The target is a nucleotidyltransferase domain-containing protein from Campylobacterota. The site is a largely helical face with its neighbouring loops and strands, and the binder is an antibody Fv.

Target sequence: MNKSEILDYLKDIKPTLEQKGVEKLGLFGSFAKDSQNEFSDIDIAFKLKSDFLKTYDVWRYFDLTKDIKELVSSKFHKKSDIFDLDSASDLREIIFKEVIYV

Starting design: VH: QVQLPESGPRLVKPSETLSLTCSVSGESITRRYFVWTWIRQHPGKGLEWIGNILFTGYAYYSPSLKTRLTISIDTSKNQFYLRLNSATAADTAVYYCARIDAGPYLDDDDDDDLAVWGQGTTVTVSS VL: DIVMTQSPLSLPVTPGEPASISCRSSQSLVNSNGNSVLDWYLQKPGQSPQLLIYLASNRASGVPDRFSGSGSGTYFTLKISRVEAEDVGVYYCMQTLQGPETFGQGTKVEIK

This is the structural model for those sequences.
């Protein structure tokens, strides 16, 4: 499986995730760079809509992140990791350089 | 091993801001699924949830306090904070910080270290 | 807001006897996984609260097996099969299913 297959799937699920509060959805990491091997995890980035806090609580946030992770992992039978683009992480700048949005 | 000492002024004058710090030791405040929480207890009364914050900076507040309340996080210092503006005598309480592990509730983690509370700090609002 | 109502609010006990505390929620506490998101805490005199039971029936690490939780949905029970002197304090139920998170009023357990 390659980045094109993953990006096509992300495009398919994005409308449903937008209804749940997702603004941006993208691929980063080894699959985005075409440097993946058979042990690589699928790395997914997301950003929430600016009014998320007005509409959602902490438990809805955890449910949404779990939903994204399970959708991708189930589709491709591989481990997936998620990254919130608004998180206070040192990795944020690196991920911004790699991410391919759908 | 994880400790959450609360700190800040123990005496606050009416109309001033109540400010507390929770210092997290023994683990990183950025661990996924942890909910960094403030709870208070008025003299002789039960527990009242004040609000919480995620490592992302997303904060959620008790509706009764929302207009006066700010909770913030500084991941570089491994600390999170409580600011309650326009303090009154009704804000006199023991204030606790706590870490709640949401993982087991989401079937994502079997860690036995589910809730860790600080020892509490008494804040008196008095002229 | 989910209202949590405990009964009784005061529970005088004789050591060695069983004790039971109930907690009722104003709406179901069942999450999408089928678990009831209901925790029990004990606050011993002069101490911060300590977790006893999570997800209605699971004992937290280090909690003696004389403590048990049961119930689902809107009605929950904490039982102490044989009360010991160290069990005195105020017991709280808490829901964390949705914000604002809420506590019961507390049940004061004391030796009579």
């Amino acid at each position: 499986m390659n980045k094109s297959e993953i990006l096509d799937y992300l495009k398919d699920i994005k409308p449903t995730l937008e209804q749940k509060g997702v603004e941006k959805l993208g691929l980063f990491g080894s699959f985005a760079k075409d440097s993946q091997n058979e042990f690589s995890d699928i790395d997914i980035a997301f950003k929430l809509k600016s009014d998320f806090l007005k509409t959602y609580d902490v438990w809805r946030y955890f449910d949404l992140t779990k939903d994204i992770k399970e959708l991708v992992s189930s589709k491709f039978h591989k481990k997936s990791d998620i990254f919130d683009l608004d998180s206070a992480s040192d990795l944020r700048e690196i991920i911004f350089k790699e991410v391919i949005y759908v | 091993q994880v400790q959450l000492p609360e700190s800040g002024p123990r005496l606050v004058k009416p109309s001033e801001t109540l400010s507390l710090t929770c210092s997290v030791s023994g683990e990183s405040i950025t661990r996924r699924y942890f909910v960094w929480t403030w709870i208070r207890q008025h003299p002789g009364k039960g527990l009242e949830w004040i609000g919480n914050i995620l490592f992302t900076g997303y904060a959620y507040y008790s509706p009764s306090l929302k207009t006066r309340l700010t909770i913030s996080i500084d991941t570089s210092k491994n600390q999170f904070y409580l600011r309650l503006n326009s303090a009154t005598a009704a804000d006199t309480a023991v204030y606790y910080c706590a870490r709640i592990d949401a993982g087991p509730y989401l079937d994502d983690d079997d860690d036995d270290d589910l809730a860790v509370w600080g020892q509490g700090t008494t804040v008196t609002v008095s002229s | 807001d989910i209202v949590m109502t405990q009964s009784p609010l005061s529970l005088p006990v004789t050591p060695g006897e069983p004790a039971s505390i109930s907690c009722r929620s104003s709406q179901s506490l069942v999450n999408s996984n089928g678990n009831s998101v209901l925790d029990w805490y004990l606050q011993k005199p002069g101490q911060s609260p300590q977790l006893l039971i999570y997800l209605a029936s699971n004992r937290a690490s280090g909690v003696p097996d004389r403590f048990s939780g049961s119930g689902s949905g809107t009605y929950f029970t904490l039982k102490i099969s044989r009360v010991e002197a160290e069990d005195v304090g105020v017991y709280y139920c808490m829901q964390t299913l949705q914000g604002p998170e809420t506590f019961g009023q507390g049940t004061k357990v004391e030796i009579k």

All structures here are computed models, and the outcomes are predictions drawn from them, not measurements. Numbering runs sequentially along each chain and follows no antibody scheme.

At the start, the heavy-chain loops cover target V58, W59, Y61 and F62 and reach out to S87, while light-chain CDR-L3 meets target D57 and W59. Each trial makes a substitution in the template, the best design so far.

## Trial 1: heavy-chain Y60R

Y60R replaces a CDR-H2 tyrosine that lies against target D57. The variant ranks worse, and the template stays. Arginine might seem a natural partner for aspartate, but the complex cannot be modelled reliably, so there is no evidence that they pair.

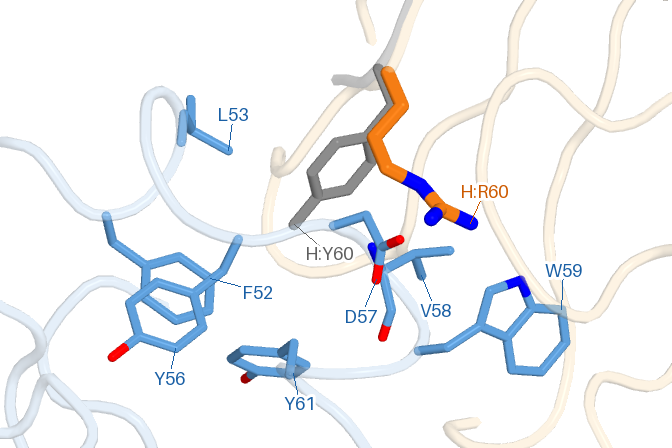
Heavy-chain Y60R is overlaid on the earlier pose near target Y56 and D57, with the old side chain gray, the new one orange and target residues blue. In every panel, a dashed line is a polar contact in that particular model; a bond that most other predictions lack is treated as absent in the text.

## Trial 2: heavy-chain L54Y

L54Y changes the CDR-H2 leucine nestled among target V58, Y61 and F62. It is predicted to weaken binding and is dropped. No dependable pose emerges, though a larger, polar-tipped ring plausibly fits this hydrophobic patch poorly.

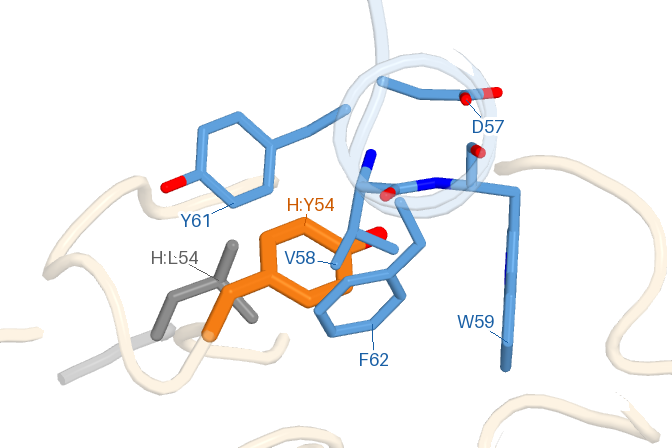
Heavy-chain L54Y is overlaid on the earlier pose beside target V58, Y61 and F62.

## Trial 3: light-chain N33Y

N33Y replaces a CDR-L1 asparagine that only grazes target K66. The predicted effect is positive, and this becomes the template. The tyrosine now rests against K66, probably because its ring can reach and cover the lysine's aliphatic stem.

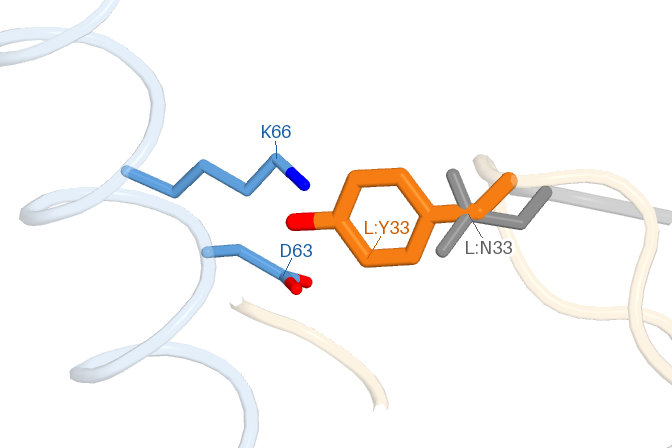
Light-chain N33Y is shown with target D63 and K66.

## Trial 4: heavy-chain Y58F

Y58F removes the hydroxyl from a CDR-H2 ring touching target L48, L53 and Y61. The substitution is predicted to be neutral, and the template keeps tyrosine. Phenylalanine loses L48 but holds L53 and Y61, suggesting that the ring does most of the work at this stage.

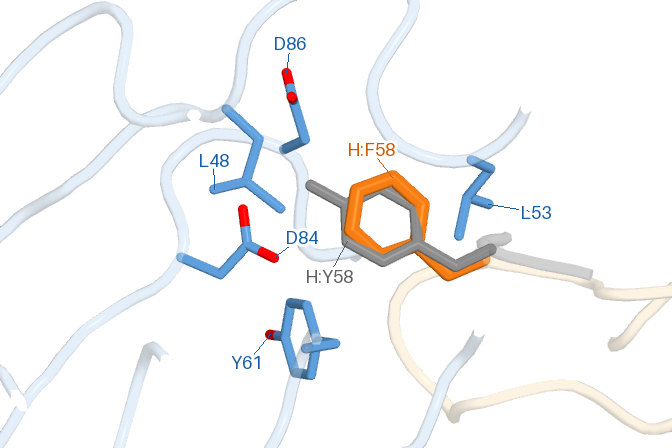
Heavy-chain Y58F is shown among target L48, L53 and Y61.

## Trial 5: light-chain E101D

E101D shortens a CDR-L3 glutamate that lies against target W59 and hydrogen-bonds to it. This ranks worse, so glutamate stays. Aspartate makes both interactions too, and the contacts do not explain the difference.

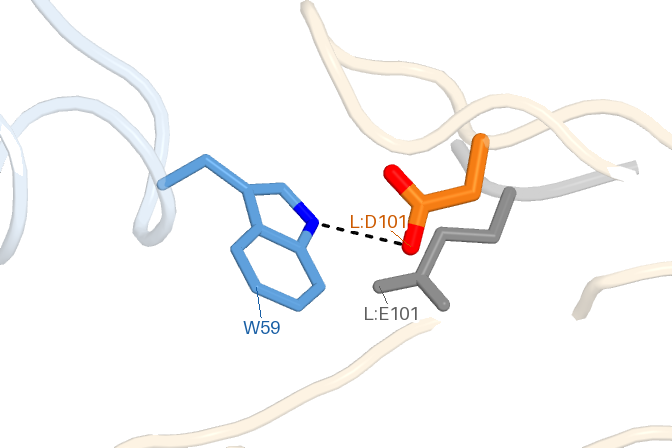
Light-chain E101D is shown beside target W59.

## Trial 6: heavy-chain L54R

L54R puts arginine where the CDR-H2 leucine meets target V58, Y61 and F62. It is predicted to be strongly deleterious and is discarded. The model finds no convincing pose; the likely difficulty is burying a long, charged side chain against nonpolar ones.

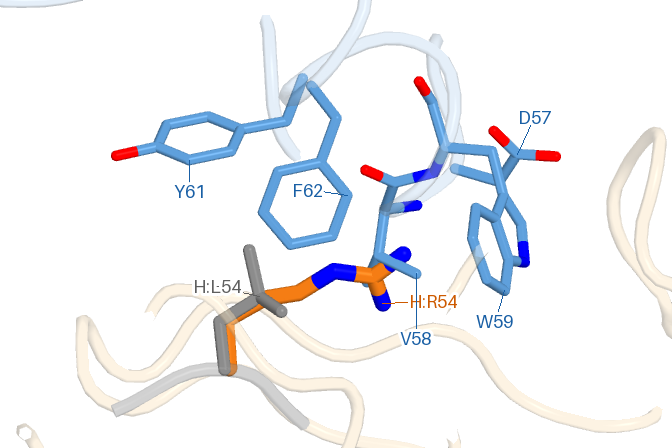
Heavy-chain L54R is overlaid on the earlier pose near target V58, Y61 and F62.

## Trial 7: heavy-chain A102W

A102W enlarges a CDR-H3 alanine that contacts target W59 and F62. The predicted effect is negative, and alanine is retained. Tryptophan touches the same rings, and heavy-chain R32 gains packing against target I82. A methyl group may already fill the space well, leaving extra bulk awkward to accommodate.

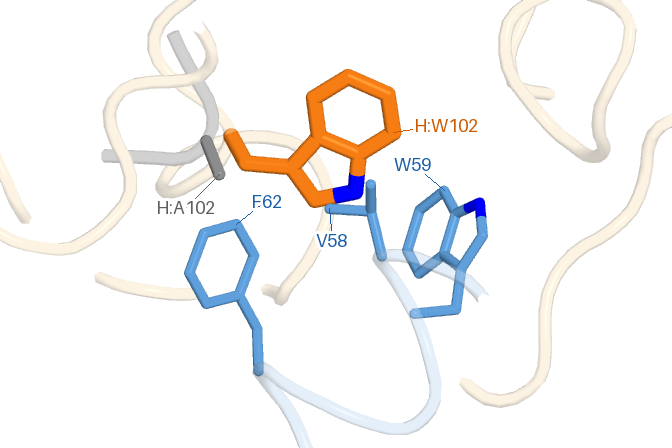
Heavy-chain A102W is shown with target V58, W59 and F62.

## Trial 8: light-chain S32R

S32R replaces a CDR-L1 serine that just brushes target D63. It is predicted to strengthen binding and joins light-chain N33Y in the template. Arginine lies along D63 and forms salt bridges with target D63 and D67. These acids sit a helical turn apart, which probably suits a long cation able to reach both.

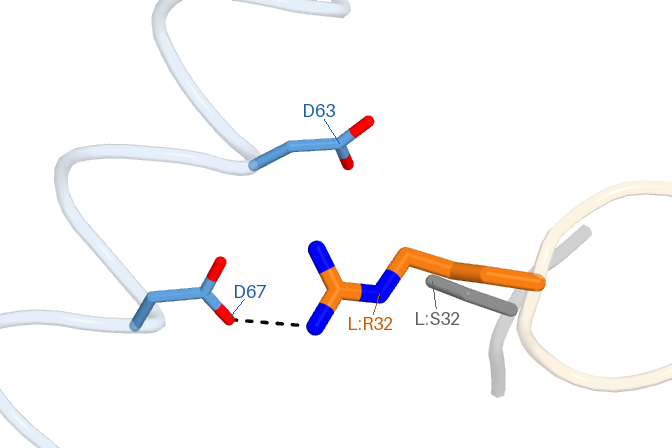
Light-chain S32R is shown with target D63 and D67.

## Trial 9: heavy-chain A102L

A102L puts leucine in place of the CDR-H3 alanine facing target W59 and F62. The variant ranks far worse and is set aside. It yields no trustworthy pose. Both larger residues fare worse than alanine, suggesting restricted space, but size alone cannot explain why leucine suffers more than tryptophan.

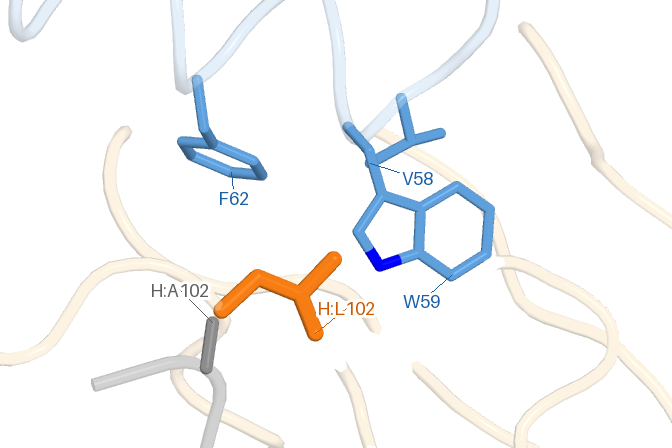
Heavy-chain A102L is shown near target V58, W59 and F62.

## Trial 10: light-chain R32I

R32I exchanges the CDR-L1 arginine bridging target D63 and D67 for isoleucine. Binding is predicted to weaken, so arginine remains. Isoleucine still touches D63, but the salt bridges vanish, and heavy-chain T56 loses target S87. Together with serine, this suggests that charge and reach matter here beyond simple contact.

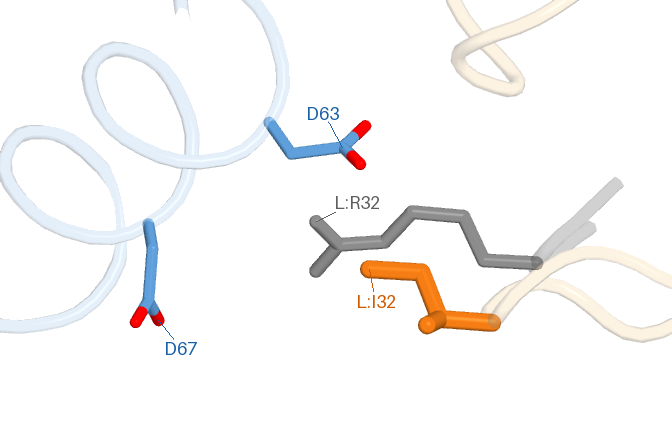
Light-chain R32I is shown beside target D63 and D67.

## Trial 11: heavy-chain L54Y

L54Y again replaces the leucine against target V58, Y61 and F62, now in a template carrying light-chain S32R + N33Y. The predicted effect is strongly negative, and leucine stays. Tyrosine reaches the same residues, but the Fv shifts: heavy-chain N52 leaves target V58, and light-chain Y33 leaves target K66. The ring apparently fits only at the expense of contacts elsewhere.

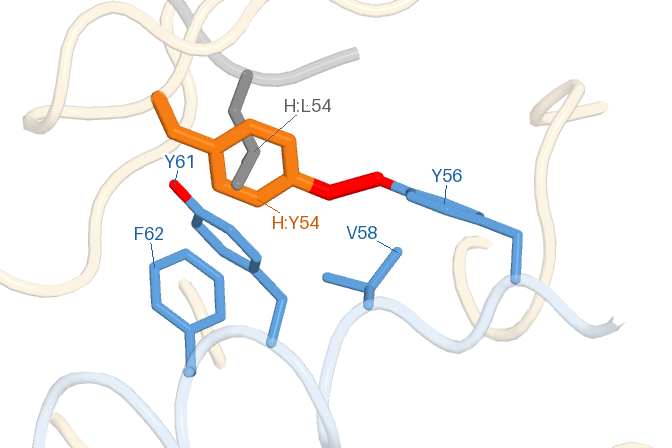
Heavy-chain L54Y is shown among target Y56, V58, Y61 and F62.

## Trial 12: heavy-chain T56R

T56R changes a CDR-H2 threonine resting on target S87. It ranks far worse and is not kept. Arginine touches target Y61, D84 and S87 and forms salt bridges with D84 and D86, while light-chain R32 loses its packing against target D63. The contacts do not readily explain so large a drop; desolvating and confining the arginine may cost more than its bridges return.

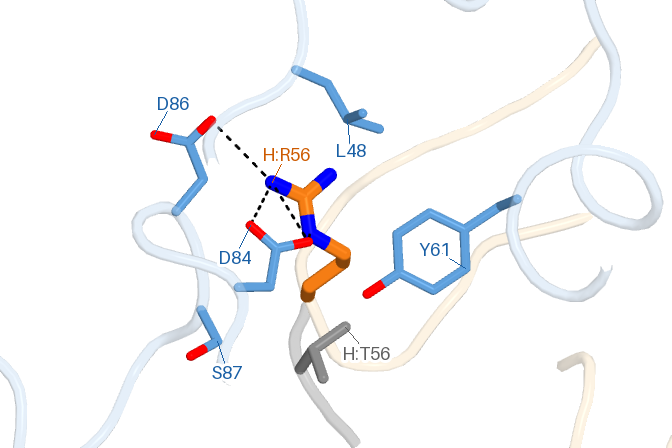
Heavy-chain T56R is shown with target Y61, D84, D86 and S87.

## Trial 13: heavy-chain F55H

F55H replaces a CDR-H2 phenylalanine that touches target S87 in the starting model but has no consistent contact in the current template. The substitution is predicted to be beneficial and is carried forward. Histidine settles against S87, heavy-chain Y58 gains target D86, and heavy-chain framework residue T75 meets target A88. A smaller, more polar ring may let this polar loop sit closer.

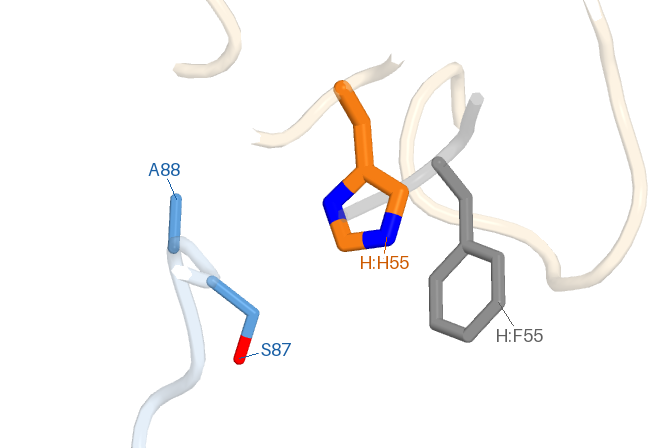
Heavy-chain F55H is shown beside target S87 and A88.

## Trial 14: light-chain G99Q

G99Q adds a side chain to a CDR-L3 glycine whose backbone hydrogen-bonds to target D57. The variant ranks worse, leaving the template unchanged. Glutamine keeps that bond, touches target D57 and V58, and bonds to the V58 backbone. Heavy-chain D107 also gains a salt bridge to target K69, and light-chain T96 a backbone hydrogen bond to target W59.

Against that, heavy-chain N52 and Y60 lose target V58 and Y56 respectively, and light-chain Y33 loses its hydrogen bond to target D63. The displaced interactions may be worth more than the new ones.

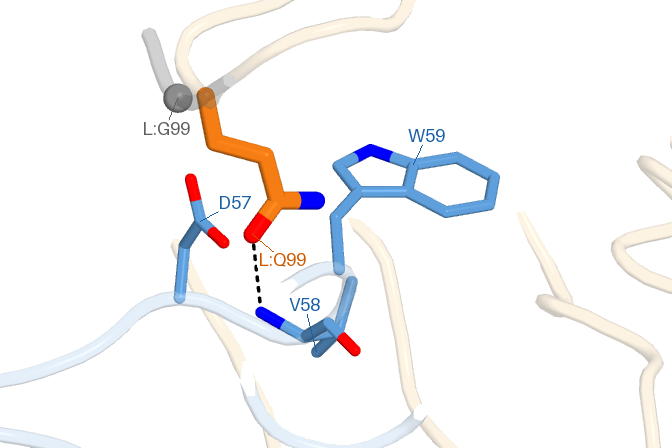
Light-chain G99Q is shown with target D57, V58 and W59.

## Trial 15: heavy-chain V35I

V35I adds one carbon to a CDR-H1 valine seated against target V58, W59 and F62. It is predicted to weaken binding greatly, and valine is kept. Isoleucine holds the same neighbours, but heavy-chain Y60 and L106 lose target Y56 and K66 respectively, and heavy-chain Y105 loses its hydrogen bond to target R60. Even this little extra volume may wedge the surfaces apart.

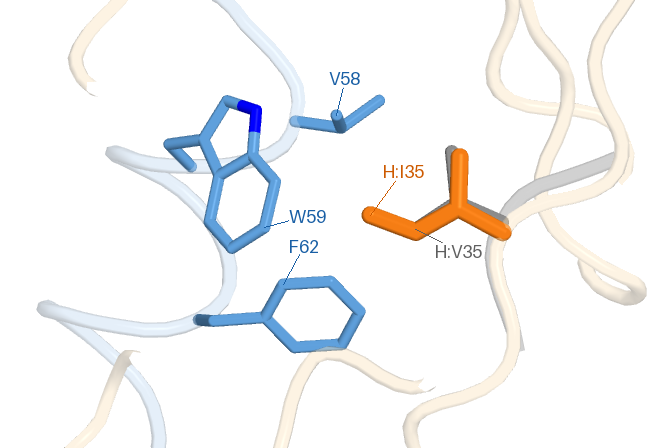
Heavy-chain V35I is shown among target V58, W59 and F62.

## Trial 16: heavy-chain T56R

T56R returns, with heavy-chain H55 next door and the threonine now touching target D84, D86 and S87. The predicted effect is again strongly negative, so threonine stays. Arginine contacts target Y61, D84 and S87, with a hydrogen bond to Y61 and a salt bridge to D84. However, heavy-chain Y58 loses both packing and hydrogen bonding with target D86, and heavy-chain T75 loses target A88. In both templates, arginine seems to make its contacts by disturbing others.

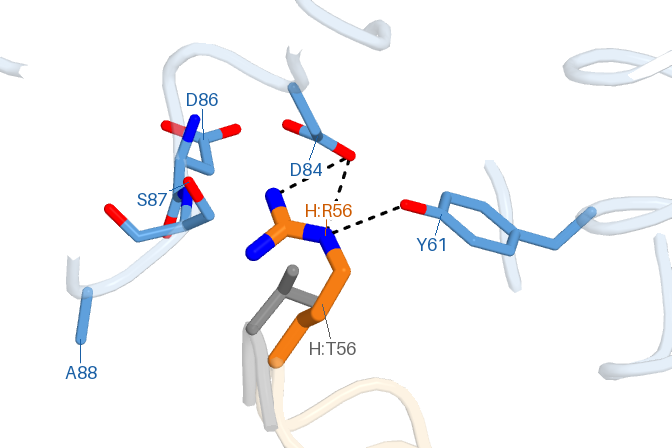
Heavy-chain T56R is shown near target Y61, D84, D86, S87 and A88.

## Trial 17: heavy-chain A59L

A59L enlarges a CDR-H2 alanine in glancing contact with target L53. It is predicted to be strongly deleterious and is dropped. Leucine only skims target L53 and V58. Neighbouring heavy-chain Y58 gains target V58 but gives up its packing and hydrogen bond with target D86, and heavy-chain Y105 loses its hydrogen bond to target D63. Leucine probably disturbs the loop while burying little itself.

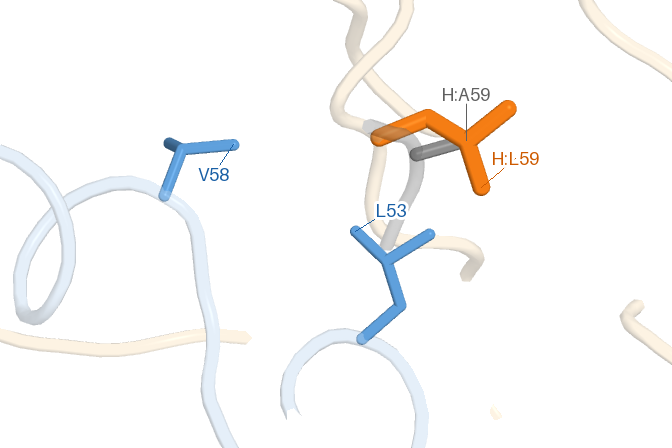
Heavy-chain A59L is shown with target L53 and V58.

## The resulting design

The best design comes from trial 13 and combines light-chain S32R + N33Y with heavy-chain F55H. It ranks far better than the start, and its interface is modelled with confidence.

Final sequence: VH: QVQLPESGPRLVKPSETLSLTCSVSGESITRRYFVWTWIRQHPGKGLEWIGNILHTGYAYYSPSLKTRLTISIDTSKNQFYLRLNSATAADTAVYYCARIDAGPYLDDDDDDDLAVWGQGTTVTVSS VL: DIVMTQSPLSLPVTPGEPASISCRSSQSLVNRYGNSVLDWYLQKPGQSPQLLIYLASNRASGVPDRFSGSGSGTYFTLKISRVEAEDVGVYYCMQTLQGPETFGQGTKVEIK

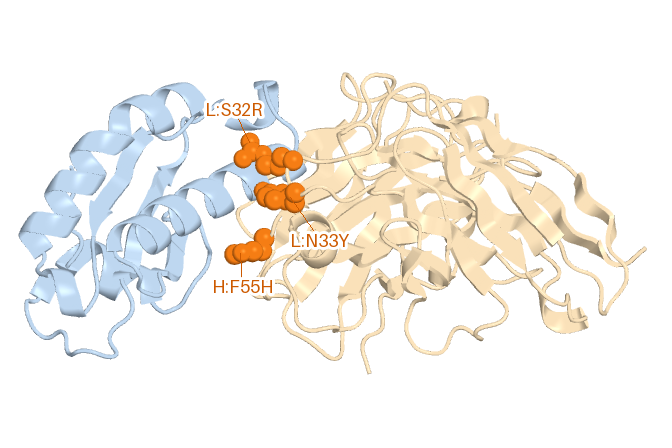
The whole final complex is shown with the target pale blue, the binder pale orange and the side chains that differ from the start as orange spheres.

## What this target wants

The predictions favor a close fit over target V58, W59, Y61 and F62, supplied by modest nonpolar side chains at heavy-chain V35, L54 and A102. Around them, they favor an aromatic ring at heavy-chain 58, tyrosine over arginine at heavy-chain 60, and light-chain G99 and E101 for hydrogen bonds to target D57 and W59.

The predicted gains lie at the rim, where the template makes little contact: a long cation at light-chain 32 for target D63 and D67, tyrosine at light-chain 33 for target K66, and histidine at heavy-chain 55, beside a compact T56, for the target's S87 loop.

The models disfavor added bulk or charge in the hydrophobic centre, arginine at heavy-chain 56 and leucine at heavy-chain 59. Extra salt bridges and hydrogen bonds do not by themselves make a design rank better, so each needs weighing against what it displaces.